The starting design is a 113-residue nanobody set against the Stage 0 sporulation protein A homolog from Eubacteriales. Every structure and binding effect described here is a computational prediction, not a measurement.

Target sequence: MAYRIGICDDDPTAAQGLRDMVADWAKDTGIPCDIRLFPSAEAFLFAYADEKSYDILLLDVEMSGMDGISLARHLRCDNCRAQIIFITSHFEFVGDGYEVDALHYLTKPVAAQKLHTVLTRAAKRLATEPPSLLISCEGEMRKIYESDILYAESFLHDLVIHTKDGEYRIKGNIS

Starting nanobody: DVQLQASGGGSVQAGGSLRLSCVASQNVTYFLFMGWYRQVPGSQRERVALIITGGTREAGSVEGRFTISRDNAKNSIYLQMNNLKPEDSAVYYCRADYGTYYWGQGTQVTVSS

The predicted pose of the binder on its target:
């Protein structure tokens, strides 16, 4: 199963450079990855609303509009468990990383060897995660960890999954 | 916990306008997403507009005729619906996301030819 990796950076050249480094890491390790670029925190949030299943996020701290720290706070409040790696020109934001359970901070310009080391740590943590389900609920894709499931109920053509955070109804469509 | 009350539905002729309102029991600025959804009998709910902290997006299926907005002082979001068509007839729901999602009760919109 491929890891879903999001890269948020409002500099297209920096974003492409990060994408290339992640792609090289995926090739070298044999870990399949789907890599997606976002030019802003807002662009990411609109995509995330449709599909809450990212595994690793590389977030530029200094973006116009919503900054990377603010984005990470919102994601953690939404129970996003993705491994977060901040990319920054300034180290003064390191303390804020503890509040959002960030895996690491990397300074610009990003050294590929450092990024690959951090990505390998992220992959190791993801490999030890509890099993999860990817469901389609109300036309949206969502990852639900099995450890968060309290019970499930079956009704005619529907399945209702009860979790610590609420209920998710799945239509019984096969298509 | 979170309660959402949707209102403003009704009957209107094609080409008309309606404004839907959704009042939240908590400060609307704390939700990561708020949105409007609609449902006709026998179909899944369809998102027609979404608001986040940094912006809004309307679904392409409404062809730029609907506008979502937020009033923080009134703990409310709104859906301004212009140039209504018979295919817009549905029950409209508001939803708020904060770790999980919360639905309001529906308000019926009926557009006659």
């Amino acid at each position: 199963m491929a890891y879903r990796i999001g890269i948020c950076d409002d500099d297209p050249t920096a974003a492409q450079g990060l994408r290339d480094m992640v792609a090289d890491w995926a090739k070298d390790t044999g870990i399949p990855c789907d890599i997606r670029l976002f030019p802003s925190a807002e662009a990411f949030l609109f995509a995330y609303a449709d599909e809450k299943s990212y595994d690793i996020l590389l977030l530029d701290v200094e973006m116009s509009g919503m900054d990377g720290i603010s984005l990470a706070r919102h994601l953690r409040c939404d129970n996003c468990r993705a491994q977060i790696i901040f990319i920054t020109s300034h180290f003064e934001f390191v303390g804020d990383g503890y509040e959002v359970d960030a895996l690491h901070y990397l300074t610009k310009p990003v050294a590929a060897q450092k990024l690959h080391t951090v990505l390998t740590r992220a992959a190791k943590r993801l490999a030890t995660e509890p099993p999860s389900l990817l469901i389609s609920c109300e036309g949206e894709m969502r990852k639900i960890y099995e450890s968060d499931i309290l019970y499930a109920e079956s009704f005619l053509h529907d399945l209702v999954i009860h979790t610590k955070d609420g209920e998710y109804r799945i239509k019984g469509n096969i298509s | 916990d979170v309660q959402l009350q949707a209102s403003g539905g009704g009957s209107v002729q094609a080409g008309g306008s309606l404004r839907l309102s959704c009042v939240a029991s908590q400060n609307v600025t704390y939700f990561l997403f708020m949105g409007w959804y609609r449902q006709v009998p026998g179909s899944q709910r369809e998102r027609v507009a979404l608001i986040i902290t940094g912006g809004t997006r309307e679904a392409g299926s409404v062809e730029g005729r609907f506008t979502i907005s937020r009033d923080n002082a009134k703990n409310s979001i709104y859906l301004q619906m212009n140039n209504l068509k018979p295919e817009d007839s549905a029950v409209y729901y508001c939803r708020a996301d904060y770790g999980t999602y919360y639905w309001g009760q529906g308000t019926q919109v009926t557009v006659s030819s």

Numbering runs sequentially along each chain and follows no antibody scheme. The binder's CDR1 residues Leu32 and Phe33 and CDR2 residues Leu50 and Ile52 cover a helical patch around target Leu45 and Phe46. In CDR3, Asp97 pairs with target Lys52 and the Gly99 backbone hydrogen-bonds to target Asp78, while framework Arg47 forms salt bridges with target Asp50 and Glu140. Each new design is made from the best nanobody so far, called the parent, and compared with it.

## Design 1: positions 32 and 57

Leu32 to Phe alters a CDR1 residue lying against target Leu45, His74 and Asp78, and Arg57 to Tyr alters a CDR2 contact with target Phe46. Predicted affinity declines steeply from the parent. No reliable pose emerges, so although the new rings may crowd the interface, neither can be blamed alone.

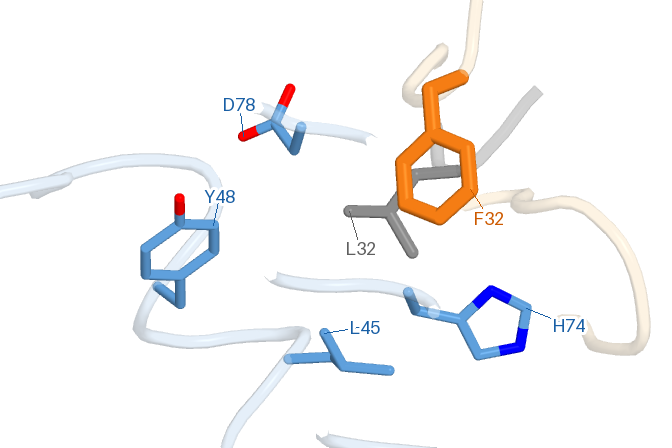
Leu32 to Phe, with the old side chain gray, the new one orange, and target Leu45, Tyr48, His74 and Asp78 blue. Here and below, any dashes link polar atoms that lie close in one sampled model; the description keeps to bonds found in a majority of the models.

## Design 2: position 56

Thr56 to Leu replaces a CDR2 residue that only grazes target Phe46. The predicted binding outlook is strongly positive, and this design becomes the parent. Leu56 rests against target Glu42 and Phe46, probably burying more of the aromatic ring than the short, polar threonine can. Binder Glu58 takes over from Arg57 on that ring, Arg47 hydrogen-bonds to the backbone of target Phe46, and binder Tyr37 switches its hydrogen bond from target Glu140 to Asp50.

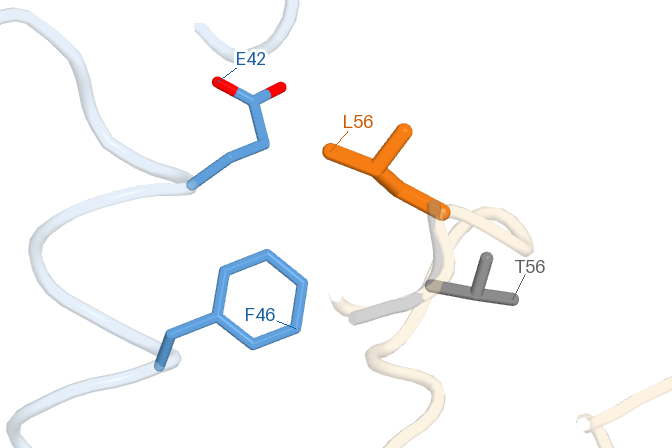
Thr56 to Leu beside target Glu42 and Phe46, with the old binder laid onto the new pose.

## Design 3: positions 33, 98 and 101

Phe33 to Trp enlarges the ring touching target Leu45, Tyr48 and Ala49. In CDR3, Tyr98 to Val changes a contact with target Cys77, and Tyr101 to Met one with target Arg142 and Tyr168. After these substitutions, the binder is expected to lose much of the parent's affinity. Its placement is uncertain; tryptophan may be too large here, but its effect is not isolated.

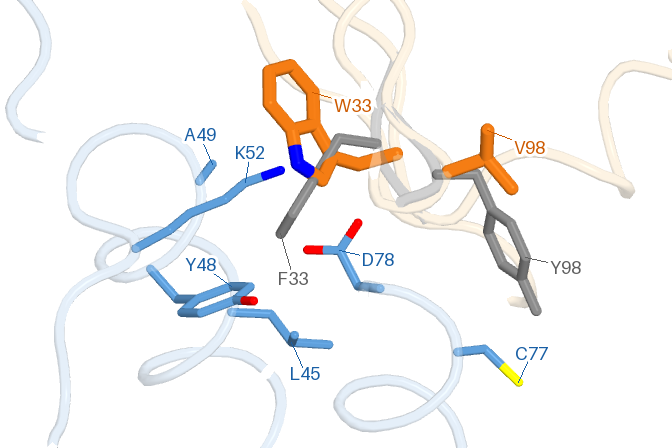
Phe33 to Trp and Tyr98 to Val, overlaid on the parent's pose near target Leu45, Tyr48, Ala49 and Cys77.

## Design 4: positions 52, 53 and 58

Ile52 to Val shortens a side chain touching target Glu42, Leu45 and Phe46. Also in CDR2, Thr53 to Asn and Glu58 to Tyr alter contacts with target His74 and Phe46, respectively. Computed affinity for the target is greatly worsened. Without a dependable pose, the contacts cannot explain why.

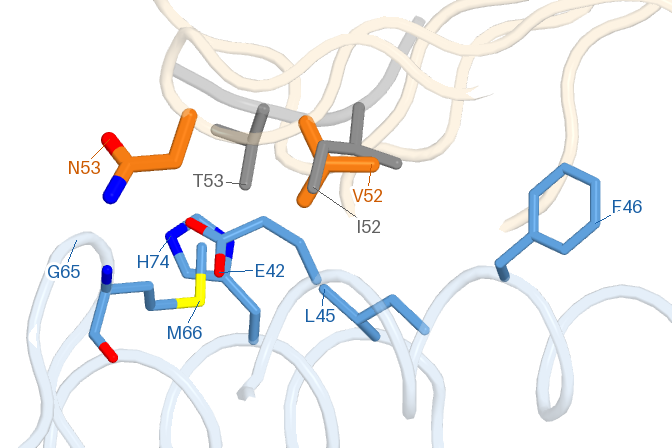
Ile52 to Val and Thr53 to Asn near target Glu42, Leu45, Phe46 and His74.

## Design 5: position 52

Ile52 to Val now comes alone, at the same contact with target Glu42, Leu45 and Phe46. The prediction is a large decline from the parent. Valine keeps target Leu45 and Phe46 but no longer reaches Glu42. Binder Tyr37 returns to target Glu140, and binder Arg47 and Trp103 lose hydrogen bonds. Isoleucine's extra carbon apparently helps seat the wider interface, and its loss could suffice to explain design 4.

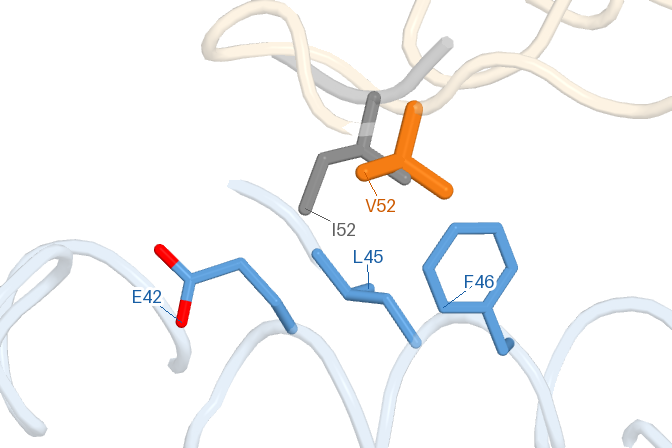
Ile52 to Val beside target Glu42, Leu45 and Phe46.

## Design 6: positions 52 and 98

Ile52 to Arg changes the contact with target Glu42, Leu45 and Phe46, and Tyr98 to Val the one with target Cys77. The modelled outlook is strongly negative, and the binder cannot be placed with confidence. A charge may be poorly tolerated against this hydrophobic patch, though the valine could contribute.

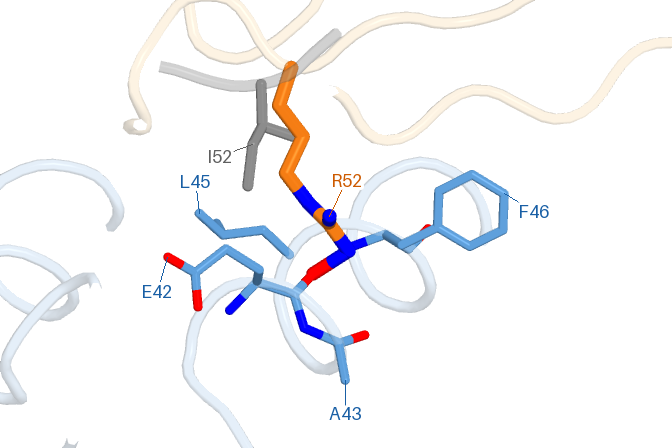
Ile52 to Arg near target Glu42, Leu45 and Phe46.

## Design 7: positions 95 and 99

Arg95 to His replaces a CDR3 residue that pairs with target Glu140 but lies near the like-charged target Lys52. Gly99 to Leu adds a side chain where the backbone hydrogen-bonds to target Asp78, Asn79 and Arg142. After both, the binder is predicted to show a large loss in affinity.

His95 makes no steady contact, while Leu99 lies against target Asp78 and Asn79 and keeps only the backbone bond to Asp78. Elsewhere, binder Leu32 leaves target Leu45, and binder Tyr37 and Thr100 lose hydrogen bonds. The added packing probably fails to repay these losses.

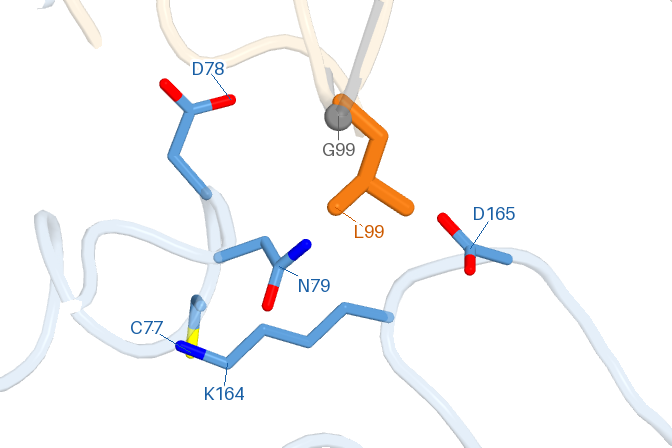
Gly99 to Leu near target Cys77, Asp78 and Asn79, with the old binder laid onto the new pose.

## Design 8: position 53

Thr53 to Phe puts a ring where threonine touches target His74. Predicted affinity is much worsened. Phe53 still meets that histidine, but binder Arg95 loses its salt bridge, and Gly99 and Thr100 lose hydrogen bonds. The added bulk may disturb how CDR3 sits.

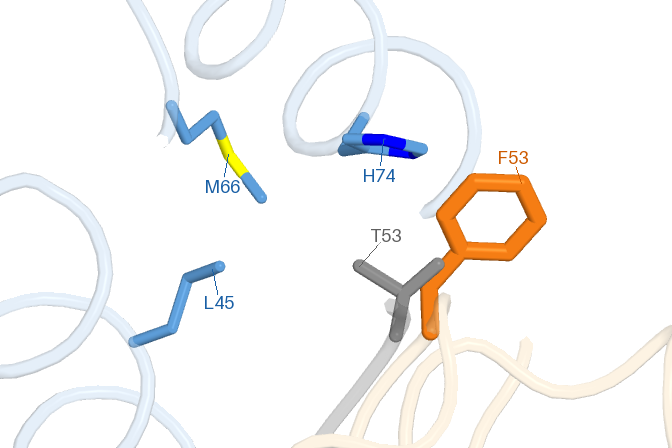
Thr53 to Phe beside target Leu45, Met66 and His74.

## Design 9: positions 32 and 57

Leu32 to Trp enlarges the residue against target Leu45, His74 and Asp78, while Arg57 to Met replaces one that now only brushes target Phe46. Computed affinity falls far below the parent's, and no trustworthy pose is found. Together with design 1, this suggests that position 32 lacks room for a ring, although both designs also change position 57.

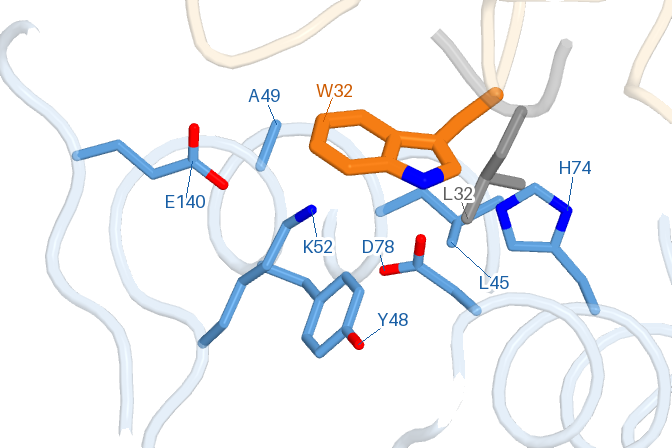
Leu32 to Trp among target Leu45, Tyr48, His74 and Asp78.

## Design 10: positions 53, 98 and 99

Thr53 to Val and Tyr98 to Lys alter contacts with target His74 and Cys77, respectively. Gly99 to Ala adds a methyl where the backbone bonds to target Asp78, Asn79 and Arg142. The predicted outlook is positive, and all three are carried forward.

Val53 stays against target His74, Lys98 skims target Cys77 and Asp78, and Ala99 retains only the bond to target Asp78. These contacts do not readily explain the gain. Valine may help by offering a nonpolar surface at threonine's size, but no design tests it alone.

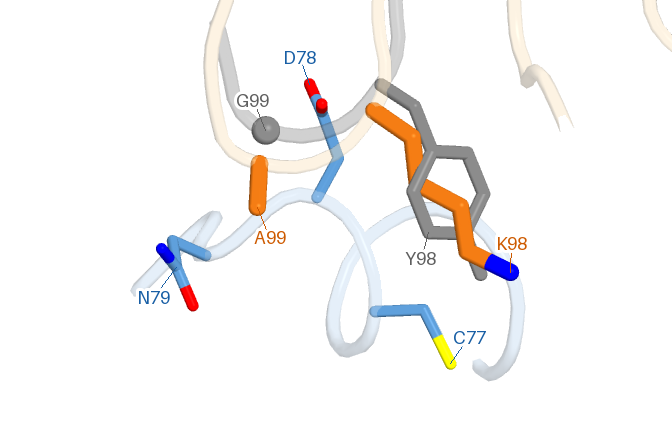
Gly99 to Ala and Tyr98 to Lys beside target Cys77, Asp78 and Asn79.

## Design 11: positions 50 and 98

Leu50 to Tyr changes a CDR2 contact with target Phe46, and Lys98 to Glu reverses a charge lightly touching target Cys77 and Asp78. After these substitutions, a large loss in affinity is expected. The pose is unresolved; crowding at target Phe46 and repulsion from target Asp78 are both plausible.

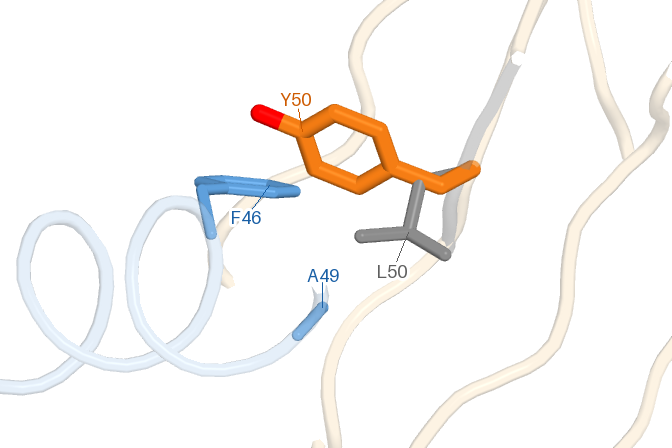
Leu50 to Tyr, overlaid on the parent's pose near target Phe46 and Ala49.

## Design 12: positions 57 and 101

Arg57 to Gln removes a charge at the edge of target Phe46. Tyr101 to Glu replaces a residue that touches target Arg142 and Tyr168 and hydrogen-bonds to the backbone of target Glu167. Modelled affinity is improved, making this the new parent.

Gln57 remains marginal and Glu101 has no steady partner, but the pose shifts. Binder Arg95 gains a hydrogen bond to the backbone of target Ala49, and binder Ala99 settles against target Asp78. This reseating may outweigh a lost hydrogen bond at binder Thr100 and the approach of binder Asp97 to the like-charged target Asp78. Neither substitution can be credited alone.

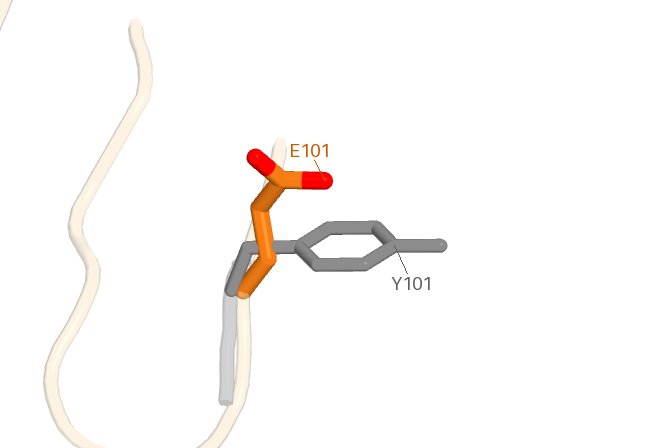
Tyr101 to Glu, with the old binder laid onto the new pose and no target residue close enough to draw.

## Design 13: position 97

Asp97 to Gly removes a carboxylate that pairs with target Lys52 but sits near target Asp78. Predicted affinity shows no real departure from the parent, which is retained. Gly97 has no lasting contact, and in a shifted pose binder Glu101 takes over both the salt bridge and the repulsion, probably compensating for the missing acid.

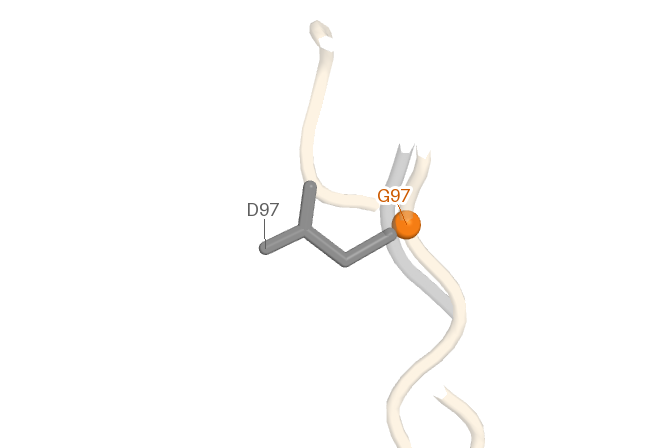
Asp97 to Gly, with the old binder laid onto the new pose.

## Design 14: position 26

Gln26 to His changes a CDR1 residue with no stable target contact. The computed outlook is neutral, and the substitution is not kept. Histidine also finds no partner, which likely explains the indifference.

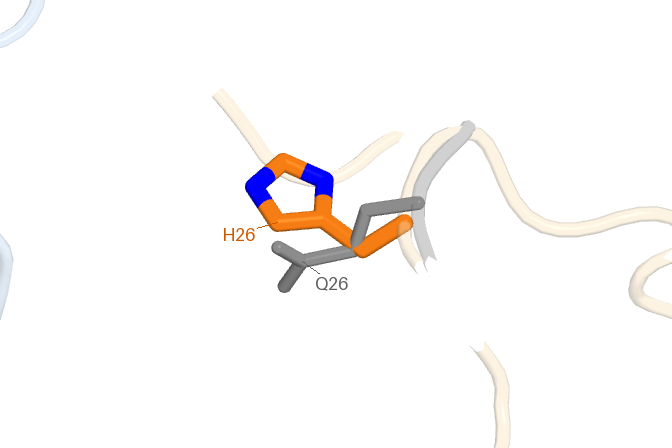
Gln26 to His, with the parent superimposed on the new pose.

## Design 15: position 30

Tyr30 to Phe removes a hydroxyl from another CDR1 residue without a steady partner. The binder is then expected to roughly match the parent in affinity, and the parent stays. Phe30 is equally unengaged, so the hydroxyl appears to matter little.

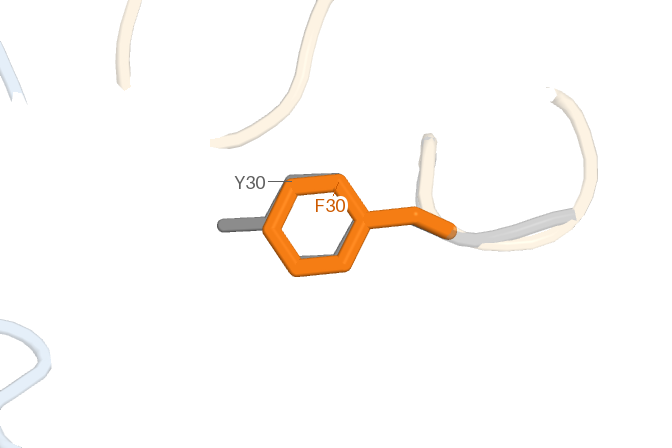
Tyr30 to Phe, with the old binder overlaid on the new pose.

## Design 16: position 52

Ile52 to Ser puts a small polar residue at the contact with target Glu42, Leu45 and Phe46. Predicted affinity is worsened. Serine touches only target Phe46, and the pose shifts: binder Phe33 leaves target Leu45 and Tyr48, and binder Leu56 leaves target Phe46, although binder Leu32 gains target Tyr48. As with valine, a smaller side chain seems to unsettle other contacts.

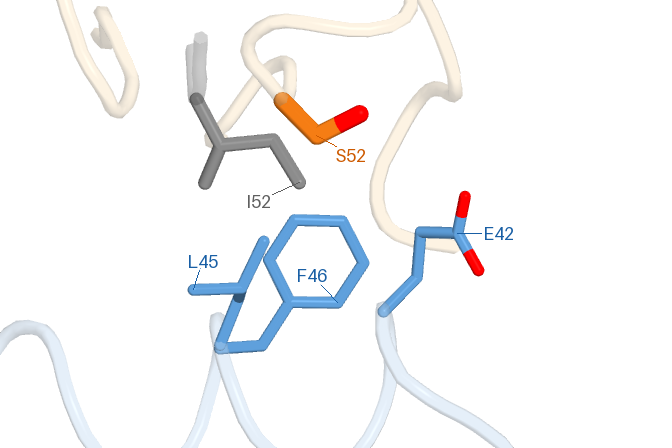
Ile52 to Ser beside target Glu42, Leu45 and Phe46.

## Design 17: positions 52 and 97

Ile52 to Arg, at target Glu42, Leu45 and Phe46, is joined by Asp97 to Glu, which lengthens the partner of target Lys52. Modelled affinity declines sharply from the parent, with no credible pose. Arg52, shared with design 6, is the likelier cause, though it is never tested alone.

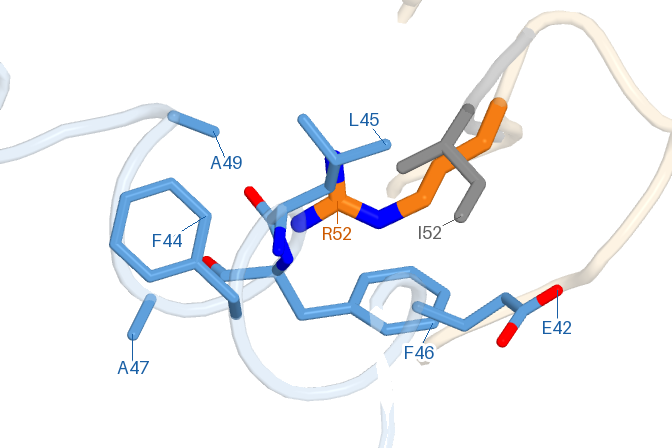
Ile52 to Arg, overlaid on the parent's pose near target Glu42, Leu45 and Phe46.

## The final design and the target's preferences

Design 12 is the best overall, with a confidently modelled interface and far better predicted binding than the start. It carries Thr53 to Val, Thr56 to Leu, Arg57 to Gln, Tyr98 to Lys, Gly99 to Ala and Tyr101 to Glu.

Final sequence: DVQLQASGGGSVQAGGSLRLSCVASQNVTYFLFMGWYRQVPGSQRERVALIIVGGLQEAGSVEGRFTISRDNAKNSIYLQMNNLKPEDSAVYYCRADKATEYWGQGTQVTVSS

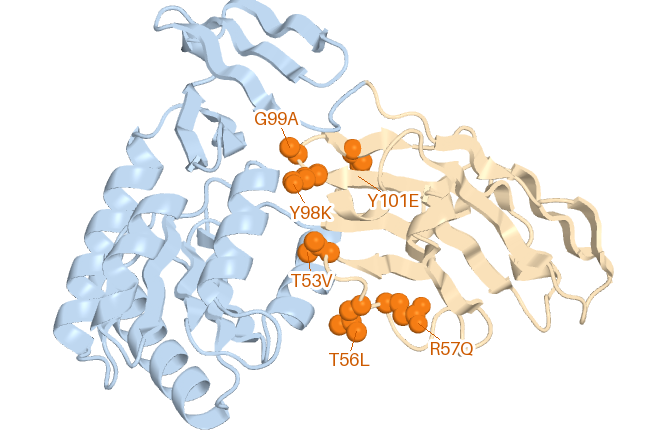
The final complex, with the target pale blue, the binder pale orange and side chains that differ from the start as orange spheres.

The predictions favor a closely fitted hydrophobic cover over target Leu45 and Phe46, supplied by binder Leu32, Phe33, Leu50, Ile52 and Leu56. Single substitutions give the clearest evidence: position 52 prefers isoleucine to smaller residues, and position 56 prefers leucine to threonine. Binder position 53 suits a compact side chain against target His74, and position 99 appears to suit a small residue whose backbone bonds to target Asp78.

Around this core, the favored design uses binder Tyr37, Arg47 and Arg95 to engage target Asp50, and an acid at binder position 97 or 101 to meet target Lys52. Conservative changes at binder positions 26 and 30 offer little. The predictions argue against shrinking Ile52 or placing phenylalanine at 53 and, less certainly because these come in combinations, against arginine at 52 or larger aromatic residues at 32, 33 and 50.